Mutating a minibinder against a PARCEL domain-containing protein

The target was a PARCEL domain-containing protein from Mycoplasmatota.

Target sequence: MFETWVIIQDQIYNVDQTECLQIGYFLDKKANKVQIIEFLPTTKKVPNVLPKEITSLSFAFQGNKNEFIDGIQYWDTSNITDMNHMFYWCFDFNQDISMWNTSNVTNMQSMFSWTSSFNQDISKWDVSNVLNMKNMFYTADKFNQDLSNWNVLKVKREFQNIGFVNPNWKSEHQPKFNKVIS

Starting binder sequence: QAELRAKYLNKFIKLQEEYDKKEDKLPKGTSKEYVKNYEKIKELKDEFEEKTAEIMKEYRKELNS

A model of the two together, with the target as the first chain:
């Protein structure tokens, strides 16, 4: 009998738990993913370099209390396939992450759920491989960017409900699911 | 319908509070603790998500009636 996970690198924090000094991650054998260890909600700063082995950032910053998390703007996300719940319940978060490479991401479920302040222009993200956007903008109460040009053709029908969105977000600016040649 | 939206947001807030309490009971302060409990943490997150889907179905029904 063997463990279903293997720790690859330990997470290390500074004394007051505001700075992650070393990113922790492990192999999740059941999911066949290299999964980041979730950061503490108090984290204000992370290493500028994201380990190349990591393929899943799911839940990475769940419940983070900060408007900015210094370091994530430098992350090379090109190997990431999973960003589900990455900023789940991050009330104050509003950092420019438009430069992230999302081209290999397949899961963005609940990524900005409960991000009451987030309104950065992510319209240029390549989401063409995303399969799941369920609740992506649930209670993202300020988000109103124009995402009508997102290629959402691969998003599965059961995962197209993006949640309780900002009531002031015009429907013509929301992702256009189920577009067909007509 | 602002009143209907507020009703369902309150339901989601209460559900979230319930699951935050459940998750807070799991040890996860060290890398070993987090990884050891990772499957239980994921089960709670998955369960929360299933329950939000049920509430969303209720909301959509009431919104369309």
């Amino acid at each position: 009998m063997f463990e279903t996970w293997v720790i690859i690198q330990d997470q290390i924090y500074n004394v007051d738990q505001t700075e992650c000094l070393q990113i922790g991650y492990f192999l999740d054998k059941k999911a066949n993913k290299v999964q980041i260890i979730e950061f503490l909600p108090t984290t204000k700063k992370v290493p500028n370099v994201l380990p190349k082995e990591i393929t899943s950032l799911s839940f990475a910053f769940q419940g983070n209390k900060n408007e900015f998390i210094d370091g994530i703007q430098y992350w090379d996300t090109s190997n990431i396939t999973d960003m589900n719940h990455m900023f789940y319940w991050c009330f104050d978060f509003n950092q420019d992450i438009s430069m992230w490479n999302t081209s290999n991401v397949t899961n963005m479920q609940s990524m900005f759920s409960w991000t009451s302040s987030f309104n950065q222009d992510i319209s240029k993200w390549d989401v063409s491989n995303v399969l799941n956007m369920k609740n992506m903008f649930y209670t993202a109460d300020k988000f109103n960017q124009d995402l009508s040009n997102w290629n959402v053709l691969k998003v599965k029908r059961e995962f197209q409900n993006i949640g309780f969105v900002n009531p002031n977000w015009k429907s013509e600016h929301q992702p256009k699911f189920n577009k067909v040649i007509s | 319908q602002a009143e209907l939206r507020a009703k369902y947001l309150n339901k989601f807030i209460k559900l979230q509070e319930e699951y935050d309490k459940k998750e807070d009971k799991l040890p996860k302060g060290t890398s070993k603790e987090y990884v050891k409990n990772y499957e239980k943490i994921k089960e709670l997150k998955d369960e929360f998500e299933e329950k939000t889907a049920e509430i969303m179905k209720e909301y959509r029904k009431e919104l369309n009636s």

All structures and effects on binding described here were predicted by computer, not measured in a laboratory.

Q16K, in the binder's first helix, made predicted binding stronger than in the starting design. Gln16 had hydrogen-bonded to target Tyr88 and rested against target Trp89, whereas lysine kept only the tryptophan contact, so the contacts did not readily explain the gain. This variant became the template, the best design so far and the basis for further mutation.

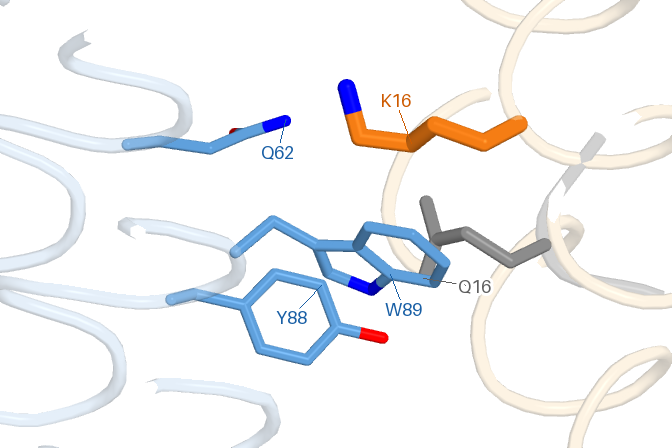
Q16K is shown with target Gln62, Tyr88 and Trp89, the old side chain in gray, the new in orange and target residues in blue. Dashes in these pictures mark polar contacts in a single prediction; some don't hold up in repeat predictions, and the text doesn't count them.

The modeled complex suggested that L9I and K45R, one in each helix, together tightened binding relative to the template. Ile9 settled against target Trp114, which leucine had only grazed. Arg45 kept lysine's salt bridge to target Glu38 and contact with Phe59, but lost the hydrogen bond to Gln62. Neither mutation could be credited alone, and both entered the template.

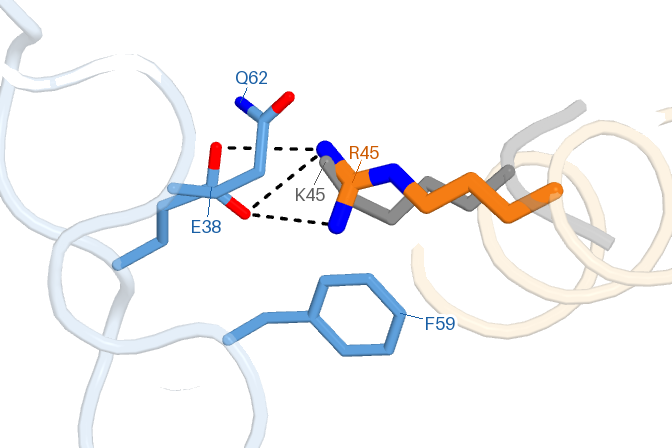
K45R is shown with target Glu38, Phe59 and Gln62.

S31V and E49I were introduced into the second helix, and the predicted outcome was a steep decline in binding. Ser31 had hydrogen-bonded to the backbone of target Gln11, and Glu49 to target His85 and Tyr88. The hydrophobic replacements still touched the target but could not form these bonds, a likely cost. The pair was dropped.

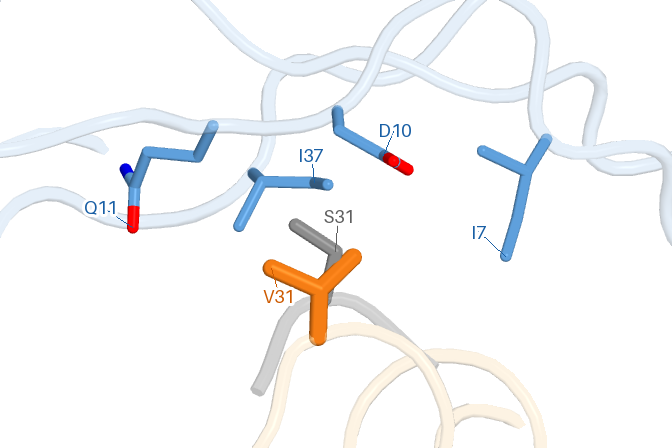
S31V is shown with target Ile7, Asp10, Gln11 and Ile37.

S31K with E39W was computed to be highly unfavorable for binding. Lys31 lost serine's backbone hydrogen bond and its contact with target Asp10. Trp39 removed a negative charge near target Asp28 and lay against Asp28 and Lys30, but any benefit was apparently outweighed. Neither was kept.

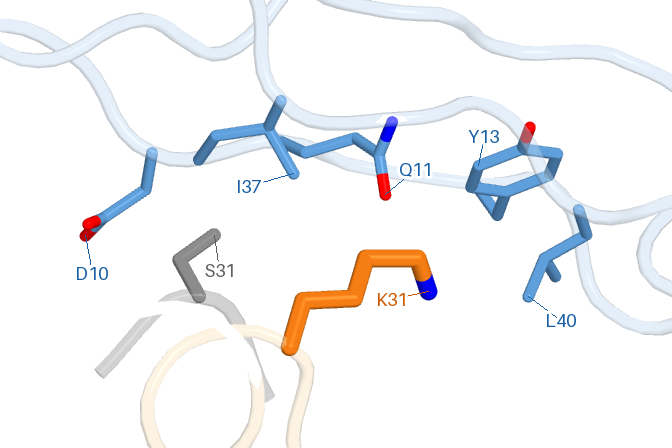
S31K is shown with target Asp10, Gln11 and Ile37.

With V35W, in the second helix, predicted binding dropped sharply. Tryptophan met the same hydrophobic target residues as valine: Trp5, Ile7, Phe26 and Ile37. However, binder Tyr38 lost its hydrogen bond to target Gln35, suggesting that the bulky ring disturbed its neighbors. Val35 stayed.

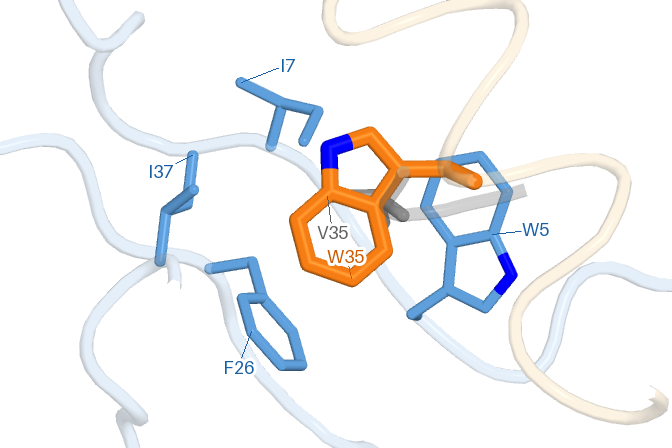
V35W is shown with target Trp5, Ile7, Phe26 and Ile37.

Y34E made modeled binding much weaker. Tyr34 had lain against target Ile37 and hydrogen-bonded to Glu38. Glutamate found no stable partner, the binder shifted, and its Ser31 lost hold of the target. Losing the ring and placing an acid near target Glu38 probably both hurt, and the variant was discarded.

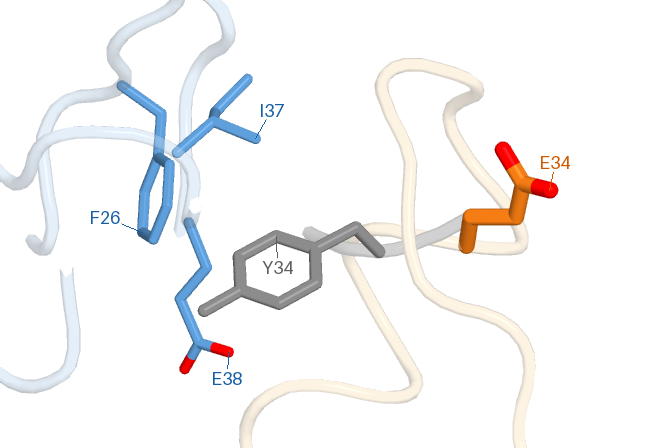
Y34E is shown with target Phe26, Ile37 and Glu38.

The predicted complex indicated that S31T loosened binding. Threonine preserved the backbone hydrogen bond to target Gln11 and added contacts with Ile7 and Ile37. Even one extra methyl group may have fitted poorly beside this target loop, and the template kept serine.

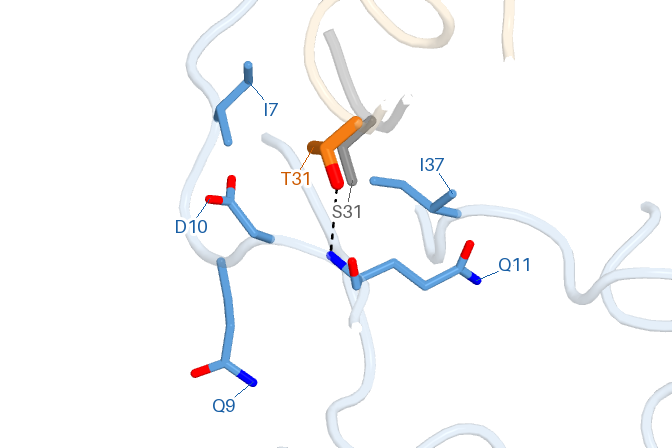
S31T is shown with target Ile7, Asp10, Gln11 and Ile37.

The mutation I9K was made in the first helix, with essentially no change in predicted binding. Lysine retained the contact with target Trp114, reached Thr139 and Phe164, and formed a salt bridge with Asp141. The cost of drawing charged groups out of water may have offset these additions. Ile9 remained.

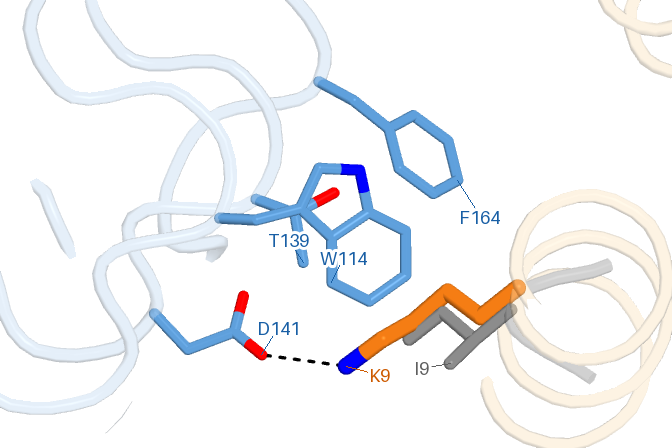
I9K is shown with target Trp114, Thr139, Asp141 and Phe164.

I13F, one helical turn along, was predicted to be unfavorable for binding. Both side chains touched target Trp89 and Trp114, leaving the decline without a clear explanation, although a rigid ring may have suited the space less well. The template was unchanged.

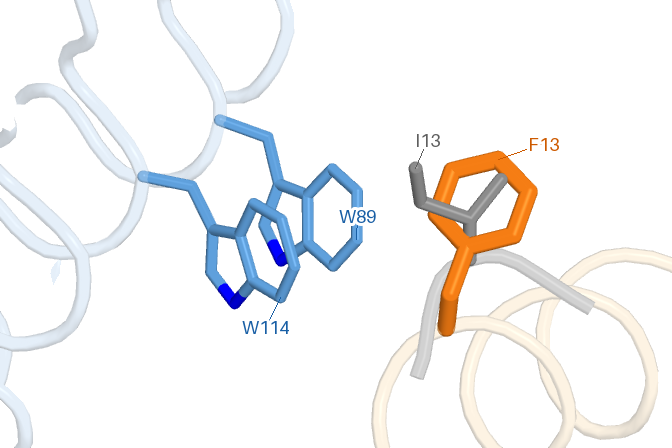
I13F is shown with target Trp89 and Trp114.

Given R5M and Y34N, computed binding fell steeply. Arg5, early in the first helix, had formed a salt bridge with target Asp141, hydrogen-bonded to the Val165 backbone and leaned on Phe164 and Pro167. Methionine kept only the Phe164 contact, while Asn34 merely brushed the target. Either loss could have mattered, and both mutations were set aside.

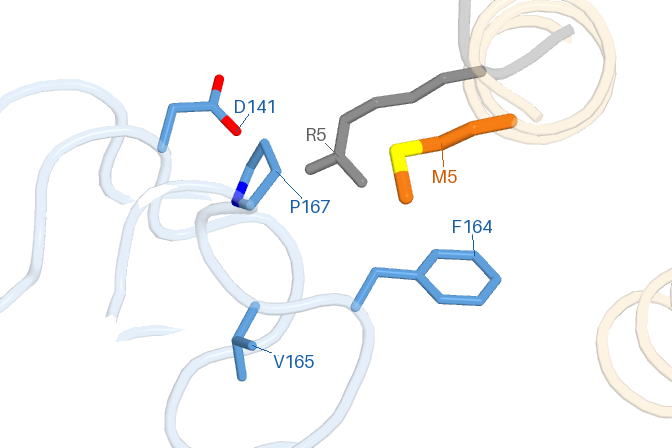
R5M is shown with target Asp141, Phe164, Val165 and Pro167.

K16V and F48E together made predicted binding weaker. Val16 still touched target Trp89, and binder position 48, in the second helix, made only glancing contact before and after. Neighboring Glu49 lost its hydrogen bond to target Tyr88, perhaps unsettled by the new acid, but the two mutations' effects could not be separated. Neither was adopted.

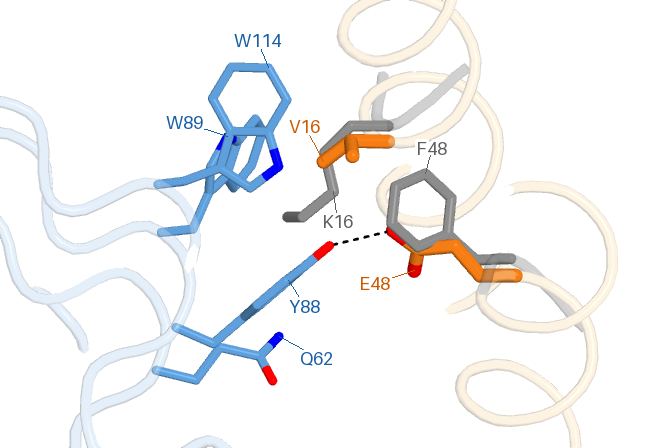
K16V and F48E are shown with target Gln62, Tyr88, Trp89 and Trp114.

Modeling suggested that R5V with Y38T loosened binding compared with the template. Val5 held none of arginine's contacts, and Thr38 still reached target Phe26 but no longer bonded to Gln35. Both side chains were probably too short to stand in for the originals, which were retained.

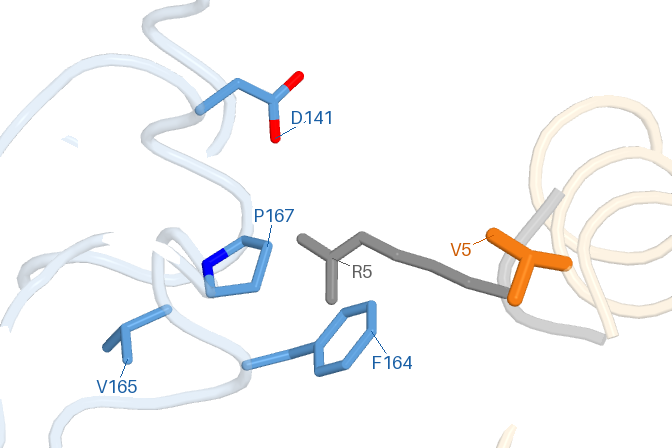
R5V is shown with target Asp141, Phe164, Val165 and Pro167.

The binder received E49Y, and the result was a large decline in predicted binding. Tyrosine kept the hydrogen bond to target His85 and touched Phe59 and Tyr88, but lost the hydrogen bond to Tyr88. As in the variant containing E49I, this site seemed to prefer a carboxylate able to bond to both partners. Glu49 stayed.

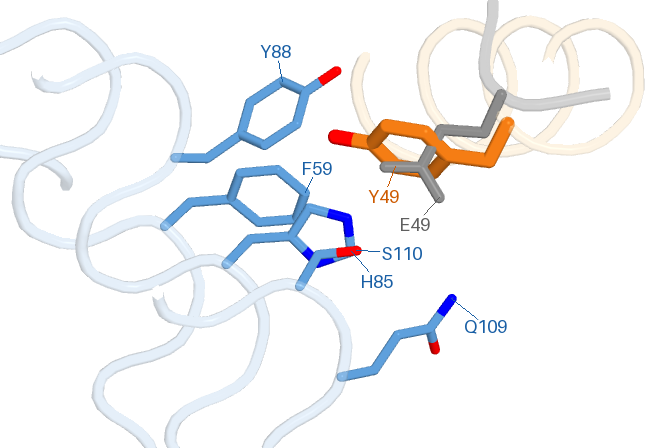
E49Y is shown with target Phe59, His85 and Tyr88.

F12V, in the first helix, was favorable for predicted binding. Phenylalanine had touched target Trp114, Tyr138 and Phe164, whereas valine sat against Trp89 and Trp114, and binder Ile9 now reached target Phe164. The smaller side chain may have let the helix seat more snugly. This variant became the template.

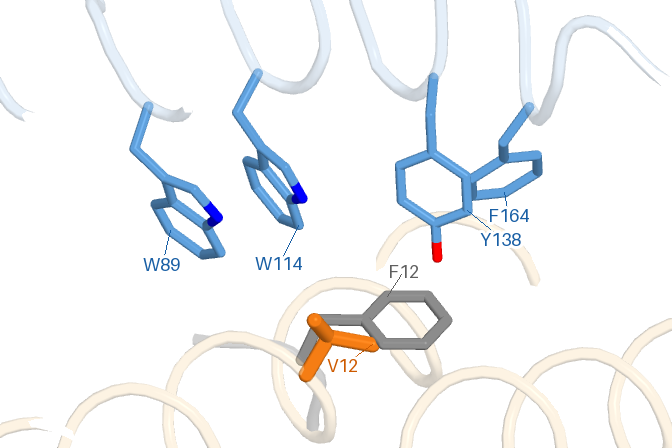
F12V is shown with target Trp89, Trp114, Tyr138 and Phe164.

With Y34M, modeled binding dropped. Methionine preserved the contact with target Ile37 but gave up the hydrogen bond to Glu38, suggesting that hydrophobic contact supplied only part of tyrosine's contribution. Tyr34 was kept.

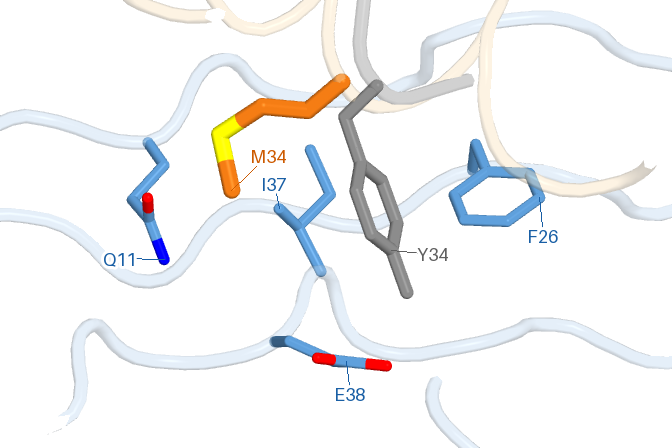
Y34M is shown with target Gln11, Phe26, Ile37 and Glu38.

R5Y combined with K16W made predicted binding far weaker. Tyr5 touched target Phe164 but lacked arginine's salt bridge and backbone hydrogen bond. Trp16 spread beyond target Trp89 to Gln62 and Tyr88, while binder Ile9 and Ile13 each lost some aromatic contact. Lost polar bonds, added bulk or both may have been responsible, and the pair was not carried forward.

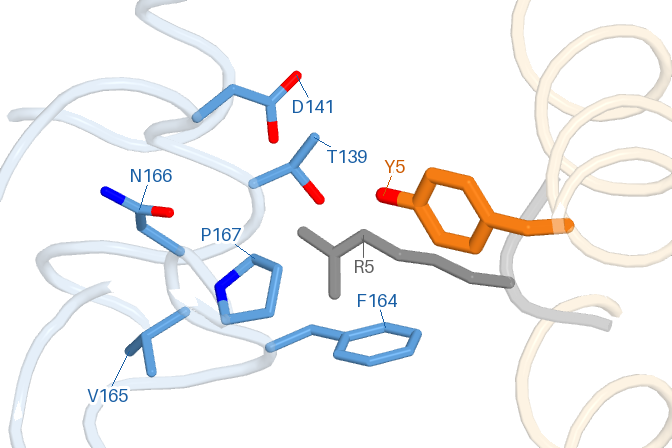
R5Y is shown with target Asp141, Phe164, Val165 and Pro167.

The best design overall carried L9I, F12V, Q16K and K45R. It was predicted to bind far better than the starting design, and its interface was modeled with confidence.

Final binder sequence: QAELRAKYINKVIKLKEEYDKKEDKLPKGTSKEYVKNYEKIKELRDEFEEKTAEIMKEYRKELNS

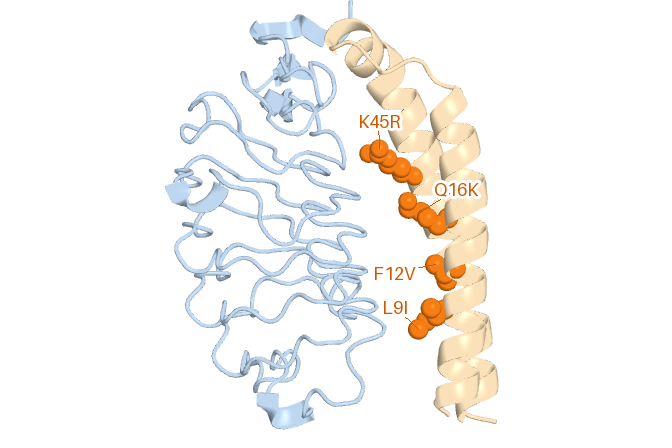
The final complex is shown with the target in pale blue, the binder in pale orange and side chains that differ from the start as orange spheres.

On the binder's first helix, the predictions favored arginine at position 5, reaching target Asp141 and the Val165 backbone, although it was only ever replaced alongside another mutation. They favored compact, branched side chains over phenylalanine at positions 12 and 13, facing target Trp89 and Trp114, and lysine over glutamine at 16. Position 9 accepted isoleucine or lysine.

On the second helix, they favored a small hydrogen-bonding Ser31 against the target backbone, Tyr34 against target Ile37 and Glu38, a compact Val35 on the hydrophobic strands, and Glu49 bonded to target His85 and Tyr88. Binder Tyr38 beside target Gln35 and binder Arg45 beside target Glu38 were supported only by paired mutations. The changes to avoid were added bulk at binder positions 13, 31 and 35, and the loss of well-placed polar bonds, even where the replacement touched more of the target.